# Fitting a minibinder to the loops of a YtkA-like domain

The surface this binder covered was a patchwork of loops on a YtkA-like domain-containing protein from Herpetosiphon. It offered exposed methionines, a stretch of accessible backbone, a small polar rim and a glutamate at the end of the chain. The binder was a helical miniprotein of 68 residues.

Target sequence: MLLAVSITACGDNQAVQVPAPVEKTVDGVTLKLTSESPLTPNTDQTWVINVSQNGQPVDNADVYLDIDMPSMPMGQNKPLAKGEGNGNYRAQGIYTMGGAWSVSVFAEFAGKEYQANFDFNVPE

Starting binder: SREERERRERELREAFLRSWAKLFERKGEEEGAEIVRRNAGLFSDPEYRELYERTLEEFLAEYRARRR

Predicted structure:
Amino acid sequence: MLLAVSITACGDNQAVQVPAPVEKTVDGVTLKLTSESPLTPNTDQTWVINVSQNGQPVDNADVYLDIDMPSMPMGQNKPLAKGEGNGNYRAQGIYTMGGAWSVSVFAEFAGKEYQANFDFNVPE
Amino acid sequence: SREERERRERELREAFLRSWAKLFERKGEEEGAEIVRRNAGLFSDPEYRELYERTLEEFLAEYRARRR
């Protein structure tokens, strides 16, 4: 009956400012990327990457991002992510302008490298 | 080709300028310039980095001229 109250909840605007987490699973390894900042050019960005294998956190990986624009190559925008436990790794970086961005997550452990790519639109 | 490269450079310049105008509006000249100068290091190609830095010099000159 009272559907209108739950439909008008203002919490839905959070996804526009800070995107929902995204994830992909490759060969039993799940790479989850969480932006902790609104997507804004030239503003400090923080990401948390969670790495798990068959549901178990992986704490001994080398993790980094490749933050690039298909329309304009950057080449040096590859922040390292520092381990925080429970499969979490934290990185800082920046988007240099508005537009379409490709953020690739790389995690290497036990002699193998896993990769997931995620696309974002950064409003100007 | 030369025409294609020149068009791409103009498009890049315009994109930098739009993004920087909004940044300077938010953060002001001193902090905005610091951020933009630091970002030059994110380009691996020296020609893109040089274009970026030249464009910044022009942006700052125009920005300061308008505020006089």
């Amino acid at each position: 009956m009272l559907l209108a109250v739950s439909i008008t909840a203002c919490g839905d605007n959070q996804a526009v400012q800070v995107p929902a987490p995204v994830e992909k699973t490759v060969d039993g390894v799940t790479l989850k990327l969480t932006s902790e900042s609104p997507l804004t050019p030239n503003t400090d960005q923080t990401w948390v990457i969670n790495v798990s294998q068959n549901g178990q956190p992986v704490d001994n990986a080398d993790v980094y991002l490749d933050i690039d624009m298909p329309s304009m190559p950057m080449g040096q925008n590859k922040p390292l992510a520092k381990g925080e436990g429970n499969g979490n790794y934290r990185a800082q970086g920046i988007y240099t302008m508005g537009g379409a961005w490709s953020v690739s997550v790389f995690a290497e452990f036990a002699g193998k490298e896993y990769q997931a790519n995620f696309d974002f639109n950064v409003p100007e | 080709s030369r025409e294609e490269r020149e068009r791409r450079e103009r498009e890049l310049r315009e994109a930098f300028l739009r993004s920087w105008a909004k940044l300077f509006e938010r953060k002001g000249e001193e902090e905005g310039a610091e951020i933009v100068r630091r970002n030059a290091g994110l380009f691996s190609d020296p020609e893109y980095r040089e274009l970026y830095e030249r464009t910044l010099e022009e942006f700052l000159a125009e920005y300061r001229a308008r505020r006089r």

All structures here were computer models, and every effect on binding was predicted from them rather than measured.

At the start, the binder's first helix lay across target M72 and M97, reaching target E124 and the rim formed by P41, N42 and T43. Its second helix and the following loop met target N42 and the M74–N77 stretch, while its third helix touched target P73. Each mutant was made from the baseline, meaning the best design so far, and compared with it. Mutated residues always belong to the binder.

## The edges of the contact patch

One mutant combined L23→R with S44→M. L23 had rested against target N42, while S44 had made a backbone hydrogen bond with target M74 and lain against G75 and Q76. Should the binder carry both, its affinity was predicted to fall sharply. No reliable bound arrangement emerged. Both replacements were longer and may have crowded close contacts, though neither could be blamed alone.

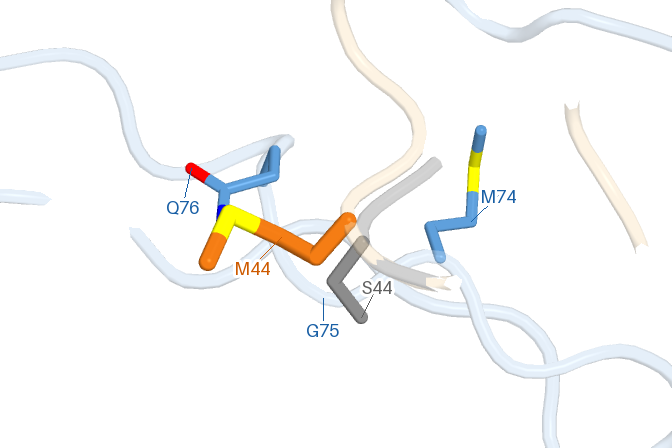
S44→M is overlaid on the baseline's pose near target M74, G75 and Q76, with the old side chain gray, the new one orange and the target blue. Dashes in these pictures mark polar contacts in a single prediction; the description keeps to bonds found in a majority of the models.

Next came R8→V and S19→Y. R8 had grazed target S71, and S19 had sat against target M97. This mutant's predicted binding was far weaker than the baseline's. The model could not place it with confidence. A tyrosine ring may have been too bulky for the serine's space, although the valine remained a suspect too.

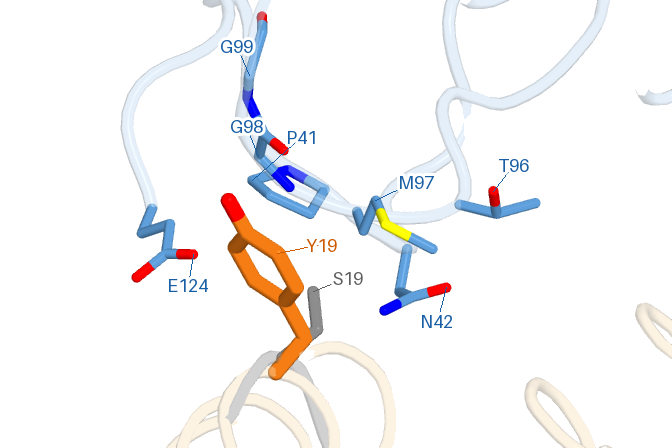
S19→Y is overlaid on the baseline's pose near target P41, N42, M97 and E124.

R8→Q was paired with R38→K. R8 had only its light touch on target S71, and R38 had no lasting partner on the target. In predicted binding, the mutant was essentially unchanged. Neither new residue kept a consistent contact, suggesting that these arginines contributed little here. The baseline stayed as it was.

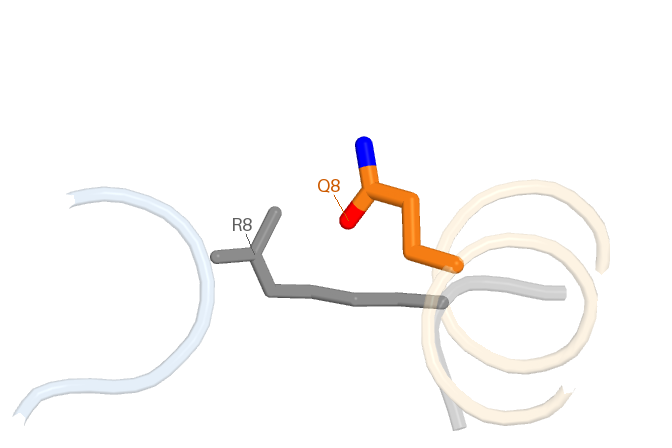
R8→Q appears with the old binder overlaid on the new pose and no target residue near enough to draw.

L23→Y and Y48→S altered the residues lying against target N42 and P73, respectively. The result was expected to be a much weaker binder than the baseline. Its placement on the target was uncertain. Extra bulk at the rim, the loss of a ring that had covered the proline, or both could have been responsible.

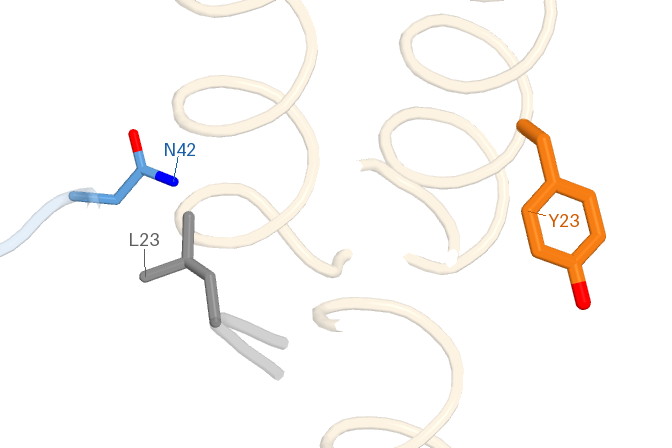
L23→Y is overlaid on the baseline's pose beside target N42.

## The second helix and its neighbors

I35→E came with L42→W. I35 had brushed target N42 and I94. Binder L42 had nestled against target M74 and N77, with a backbone hydrogen bond to Q76. Carrying these mutations, the binder was probably far weaker, according to the model. E35 only skimmed target N42 and T43. W42 bonded to the backbone of target N77 instead and leaned on P79, G93 and I94. Despite some new contacts elsewhere, binder F16 and F43 both lost target M72, and binder N39 lost target T96. The large ring may have found room at the expense of this central packing.

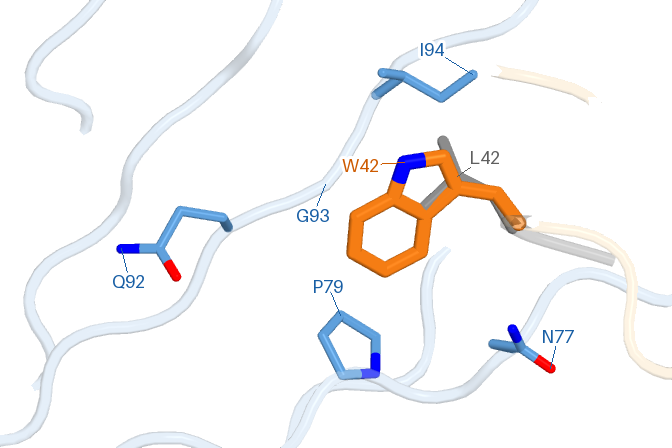
L42→W appears near target N77, P79, G93 and I94, with the old binder overlaid on the new pose.

S19→I and Y48→M changed the serine beside target M97 and the tyrosine on target P73. With both in place, affinity was predicted to rise. I19 reached target P41 and E124, and M48 settled against target M72. Binder K22 traded simple packing for a salt bridge with target E124, and binder I35 closed on target N42, although binder A15 eased away from target M97. A flexible, nonpolar methionine plausibly suited M72, while isoleucine offered more packing surface than serine. The credit could not be divided, and both mutations entered the baseline.

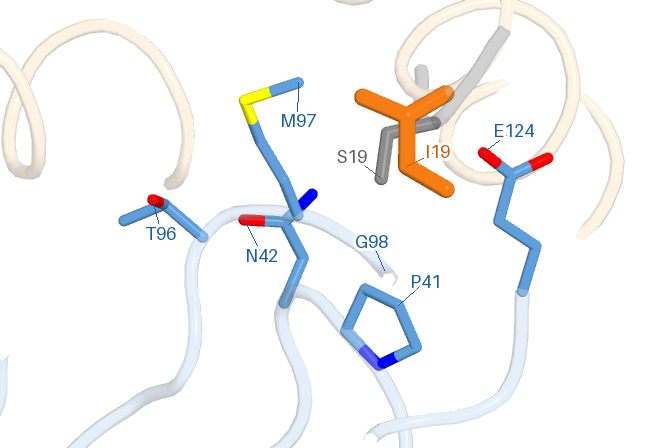
S19→I is shown among target P41, N42, M97 and E124.

W20→Y and I35→Y both concerned target N42, which W20 had touched lightly and I35 more fully. Computed binding came out far below the baseline's. No convincing complex formed. Tyrosine may have crowded the rim at position 35, or losing tryptophan may have disturbed the binder's own packing.

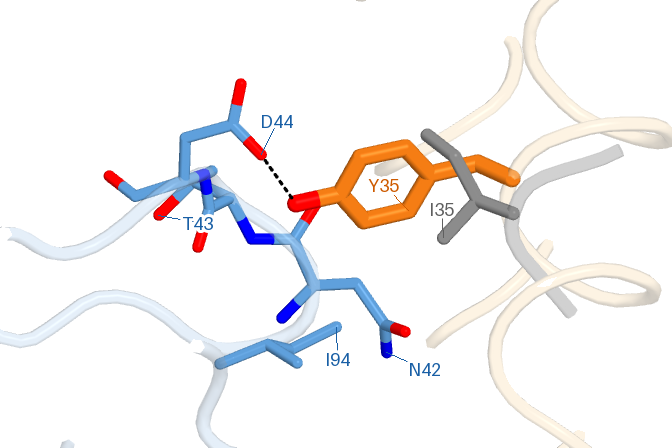
I35→Y is shown near target N42, T43, D44 and I94.

## The methionine patch and the polar rim

F16→L and F43→N replaced two aromatic residues. Binder F16 had covered target M72 and M97, and binder F43 had covered target M72 and M74. Binding was predicted to be severely impaired. The mutant found no dependable position on the target. Aromatic faces pack well against methionine, so a smaller leucine and a polar asparagine probably left this patch poorly covered.

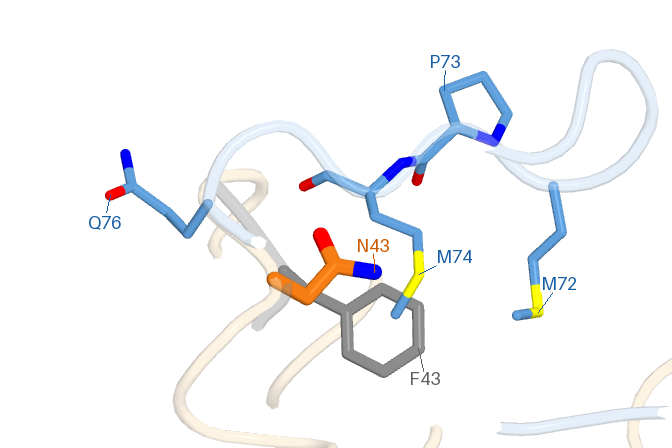
F43→N is overlaid on the baseline's pose near target M72, P73, M74 and Q76.

R8→F was combined with I19→L. In this baseline, R8 had hydrogen-bonded to the backbone of target S71, and I19 had touched target P41 and E124. The mutant was modelled as a much weaker binder. F8, whose side chain could not make that bond, merely grazed S71. L19 kept both contacts and added target M97, but the binder shifted. Its K22 lost the salt bridge to target E124, and its R26 lost the bond to the backbone of target P41. The extra packing apparently did not repay those polar losses, whichever mutation caused the shift.

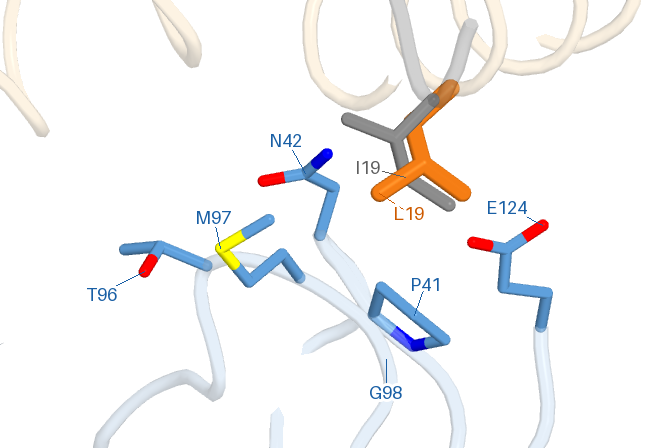
I19→L is shown among target P41, N42, M97 and E124.

R26→I and N39→H reached into the rim. R26 had hydrogen-bonded to target T43 and the backbone of P41, while N39 had bonded to target N42 and rested on T96. With this pair, the binder was expected to hold far more weakly. Its bound position was unresolved. Isoleucine could not replace arginine's hydrogen bonds, and histidine may have had the wrong shape to replace asparagine's.

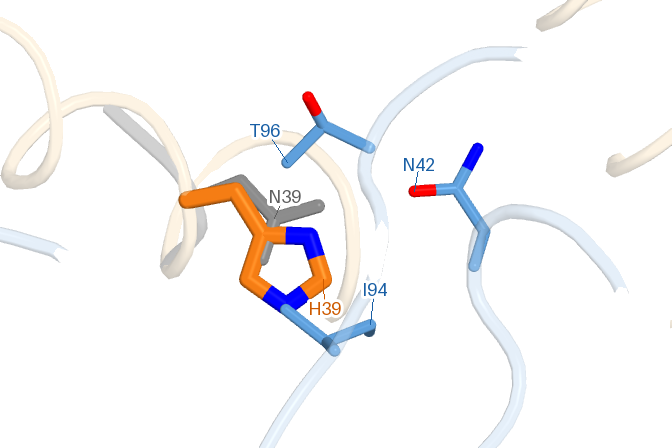
N39→H is overlaid on the baseline's pose near target N42, I94 and T96.

R8→F returned alongside R26→Y, replacing the arginines bonded to target S71 and to target P41 and T43. Should both become aromatic, affinity was predicted to drop steeply. No trustworthy complex was obtained. Tyrosine can donate a hydrogen bond, but its rigid ring probably could not copy arginine's reach to separate partners. R8→F may also have contributed.

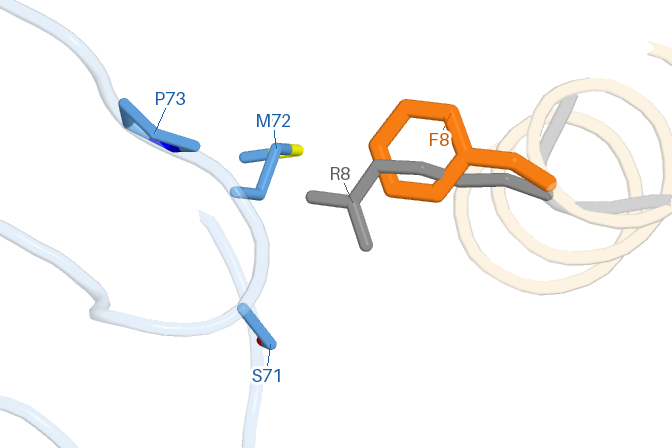
R8→F is overlaid on the baseline's pose near target S71, M72 and P73.

A15→M and F16→W enlarged neighboring residues. A15 had just reached target M97, and F16 had spanned target M72 and M97. Predicted binding was much weaker than the baseline's. The model settled on no clear arrangement. Both side chains were chemically suited to methionine, so their combined bulk was the likelier problem.

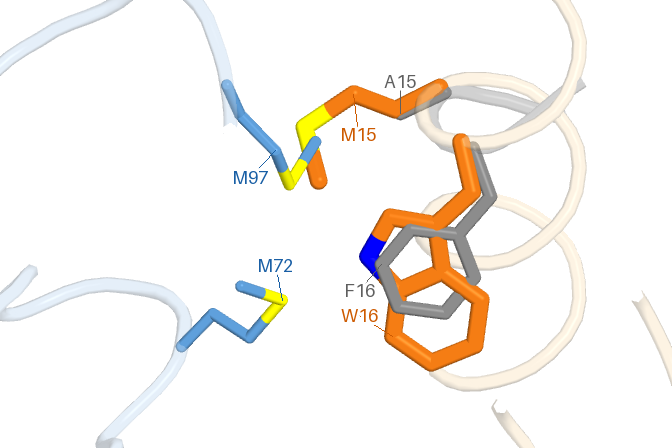
A15→M and F16→W are overlaid on the baseline's pose beside target M72 and M97.

W20→F accompanied M48→Y, which restored the starting tyrosine. W20 had skimmed target N42, and M48 had lain against target M72. In modelled binding, this mutant was impaired, though less drastically. F20 had no persistent target contact, and Y48 returned to target P73. Binder I19 moved from target E124 to M97, and binder S44 lost a hydrogen bond to the backbone of target M74. This fitted a preference for methionine at position 48, but W20→F prevented a clean test.

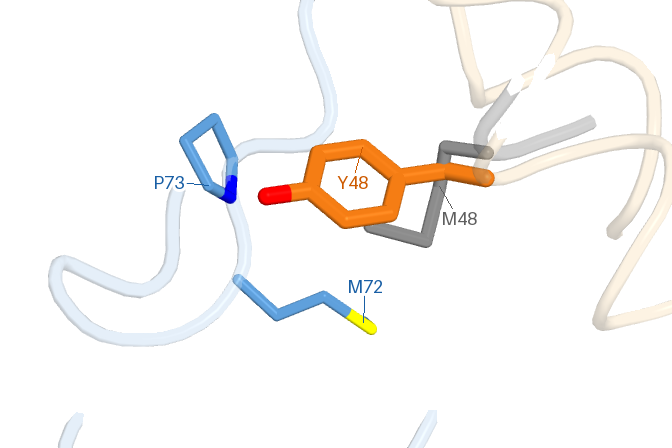
M48→Y is shown beside target M72 and P73.

## Around target M97, E124 and the flanking loops

A15→L was paired with I19→N. A15 had made only slight contact with target M97, while I19 had leaned on target P41 and E124. The mutant was predicted to be a stronger binder than the baseline. Both new side chains pressed against M97, and N19 also hydrogen-bonded to the backbone of target G98. Binder R18 added packing against target E124. Leucine probably filled space that alanine had left open, while asparagine supplied a bond that isoleucine could not. Their separate contributions were unknown, and both were carried forward as the new baseline.

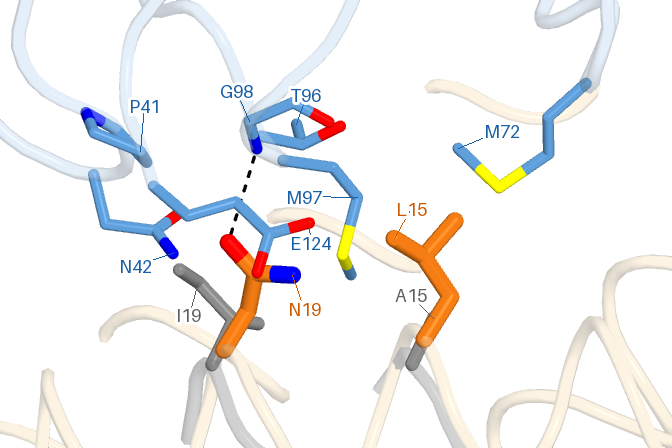
I19→N and A15→L are shown near target P41, M72, M97, G98 and E124.

R18→K came with N39→G. R18 had lain against target E124 and formed a salt bridge with it, while N39 had engaged target N42 and T96. Carrying both, the binder was probably much weaker, by this prediction. K18 kept the salt bridge without the packing, and G39 lost steady contact altogether. Glycine seemed the likelier culprit, since it removed a hydrogen bond and tends to loosen helices, but it was not tested alone.

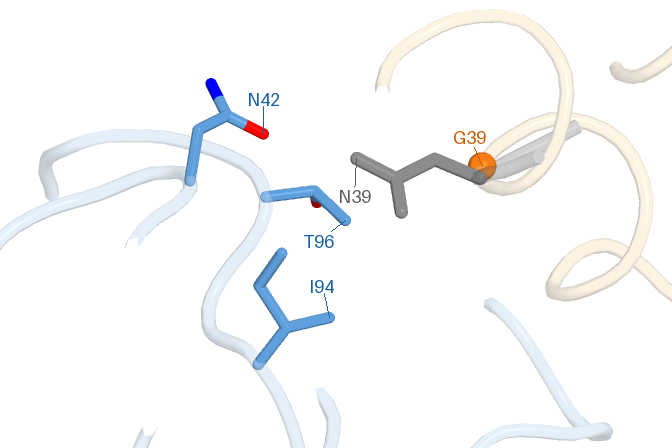
N39→G is shown near target N42, I94 and T96.

R18→E and F43→G changed the salt-bridge partner of target E124 and the ring covering target M72 and M74. With these mutations, affinity was expected to fall greatly. The model gave no credible placement. Glutamate would have faced a like charge, and glycine would have left the methionines uncovered, so either could have sufficed.

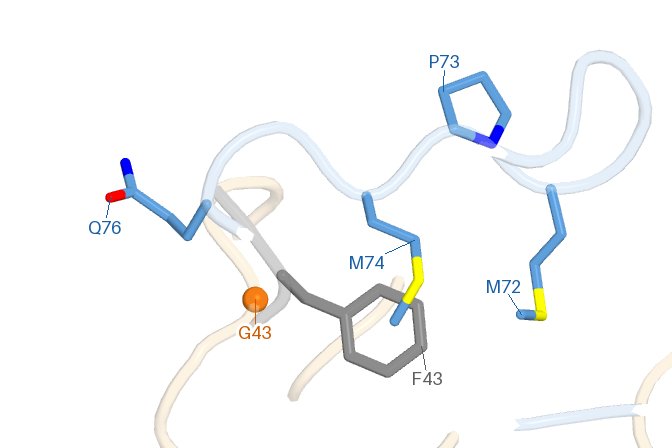
F43→G is overlaid on the baseline's pose near target M72, P73, M74 and Q76.

R26→M and F43→A replaced the arginine bonded to target P41 and T43 and the same ring over target M72 and M74. Computed binding was far weaker than the baseline's. No well-defined complex appeared. Methionine offered length without hydrogen-bond donors, and alanine was probably too small to stand in for the ring.

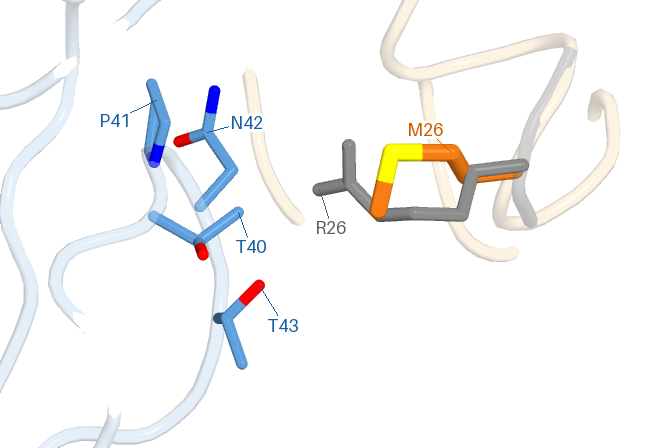
R26→M is overlaid on the baseline's pose near target T40, P41, N42 and T43.

## What this surface asks of a binder

The best design overall carried A15→L, S19→N and Y48→M, with position 19 having passed through isoleucine. Its interface was modelled with confidence, and its predicted binding was far stronger than the starting design's.

Final binder: SREERERRERELRELFLRNWAKLFERKGEEEGAEIVRRNAGLFSDPEMRELYERTLEEFLAEYRARRR

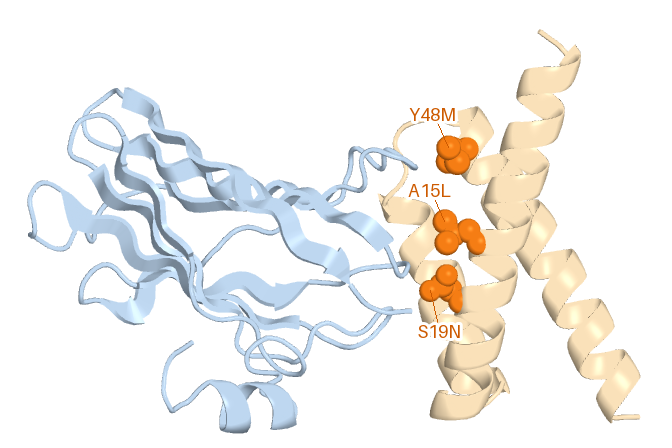
The whole final complex shows the target in pale blue, the binder in pale orange and the side chains changed from the start as orange spheres.

The predictions favored a well-fitted nonpolar cover for target M72, M74 and M97. Binder F16 and F43 formed its center, supported by L12, L15, W20 and M48. Binder L42 and S44 tied the edge to the backbone of target M74 and Q76, while binder L23 and I35 flanked target N42.

Around that cover, they favored polar groups with the right reach. Binder N19 bonded to the backbone of target G98, binder R26 to target P41 and T43, and binder N39 to target N42. Target E124 paired with the positive charge of binder R18, and its backbone bonded to binder K22.

The predictions argued against removing the central phenylalanines, giving up the rim's hydrogen bonds or placing a negative charge opposite target E124. They also disfavored bulky rings at binder positions 19, 23, 35 and 42. Because mutations always came in pairs, these preferences remained inferences about any single position.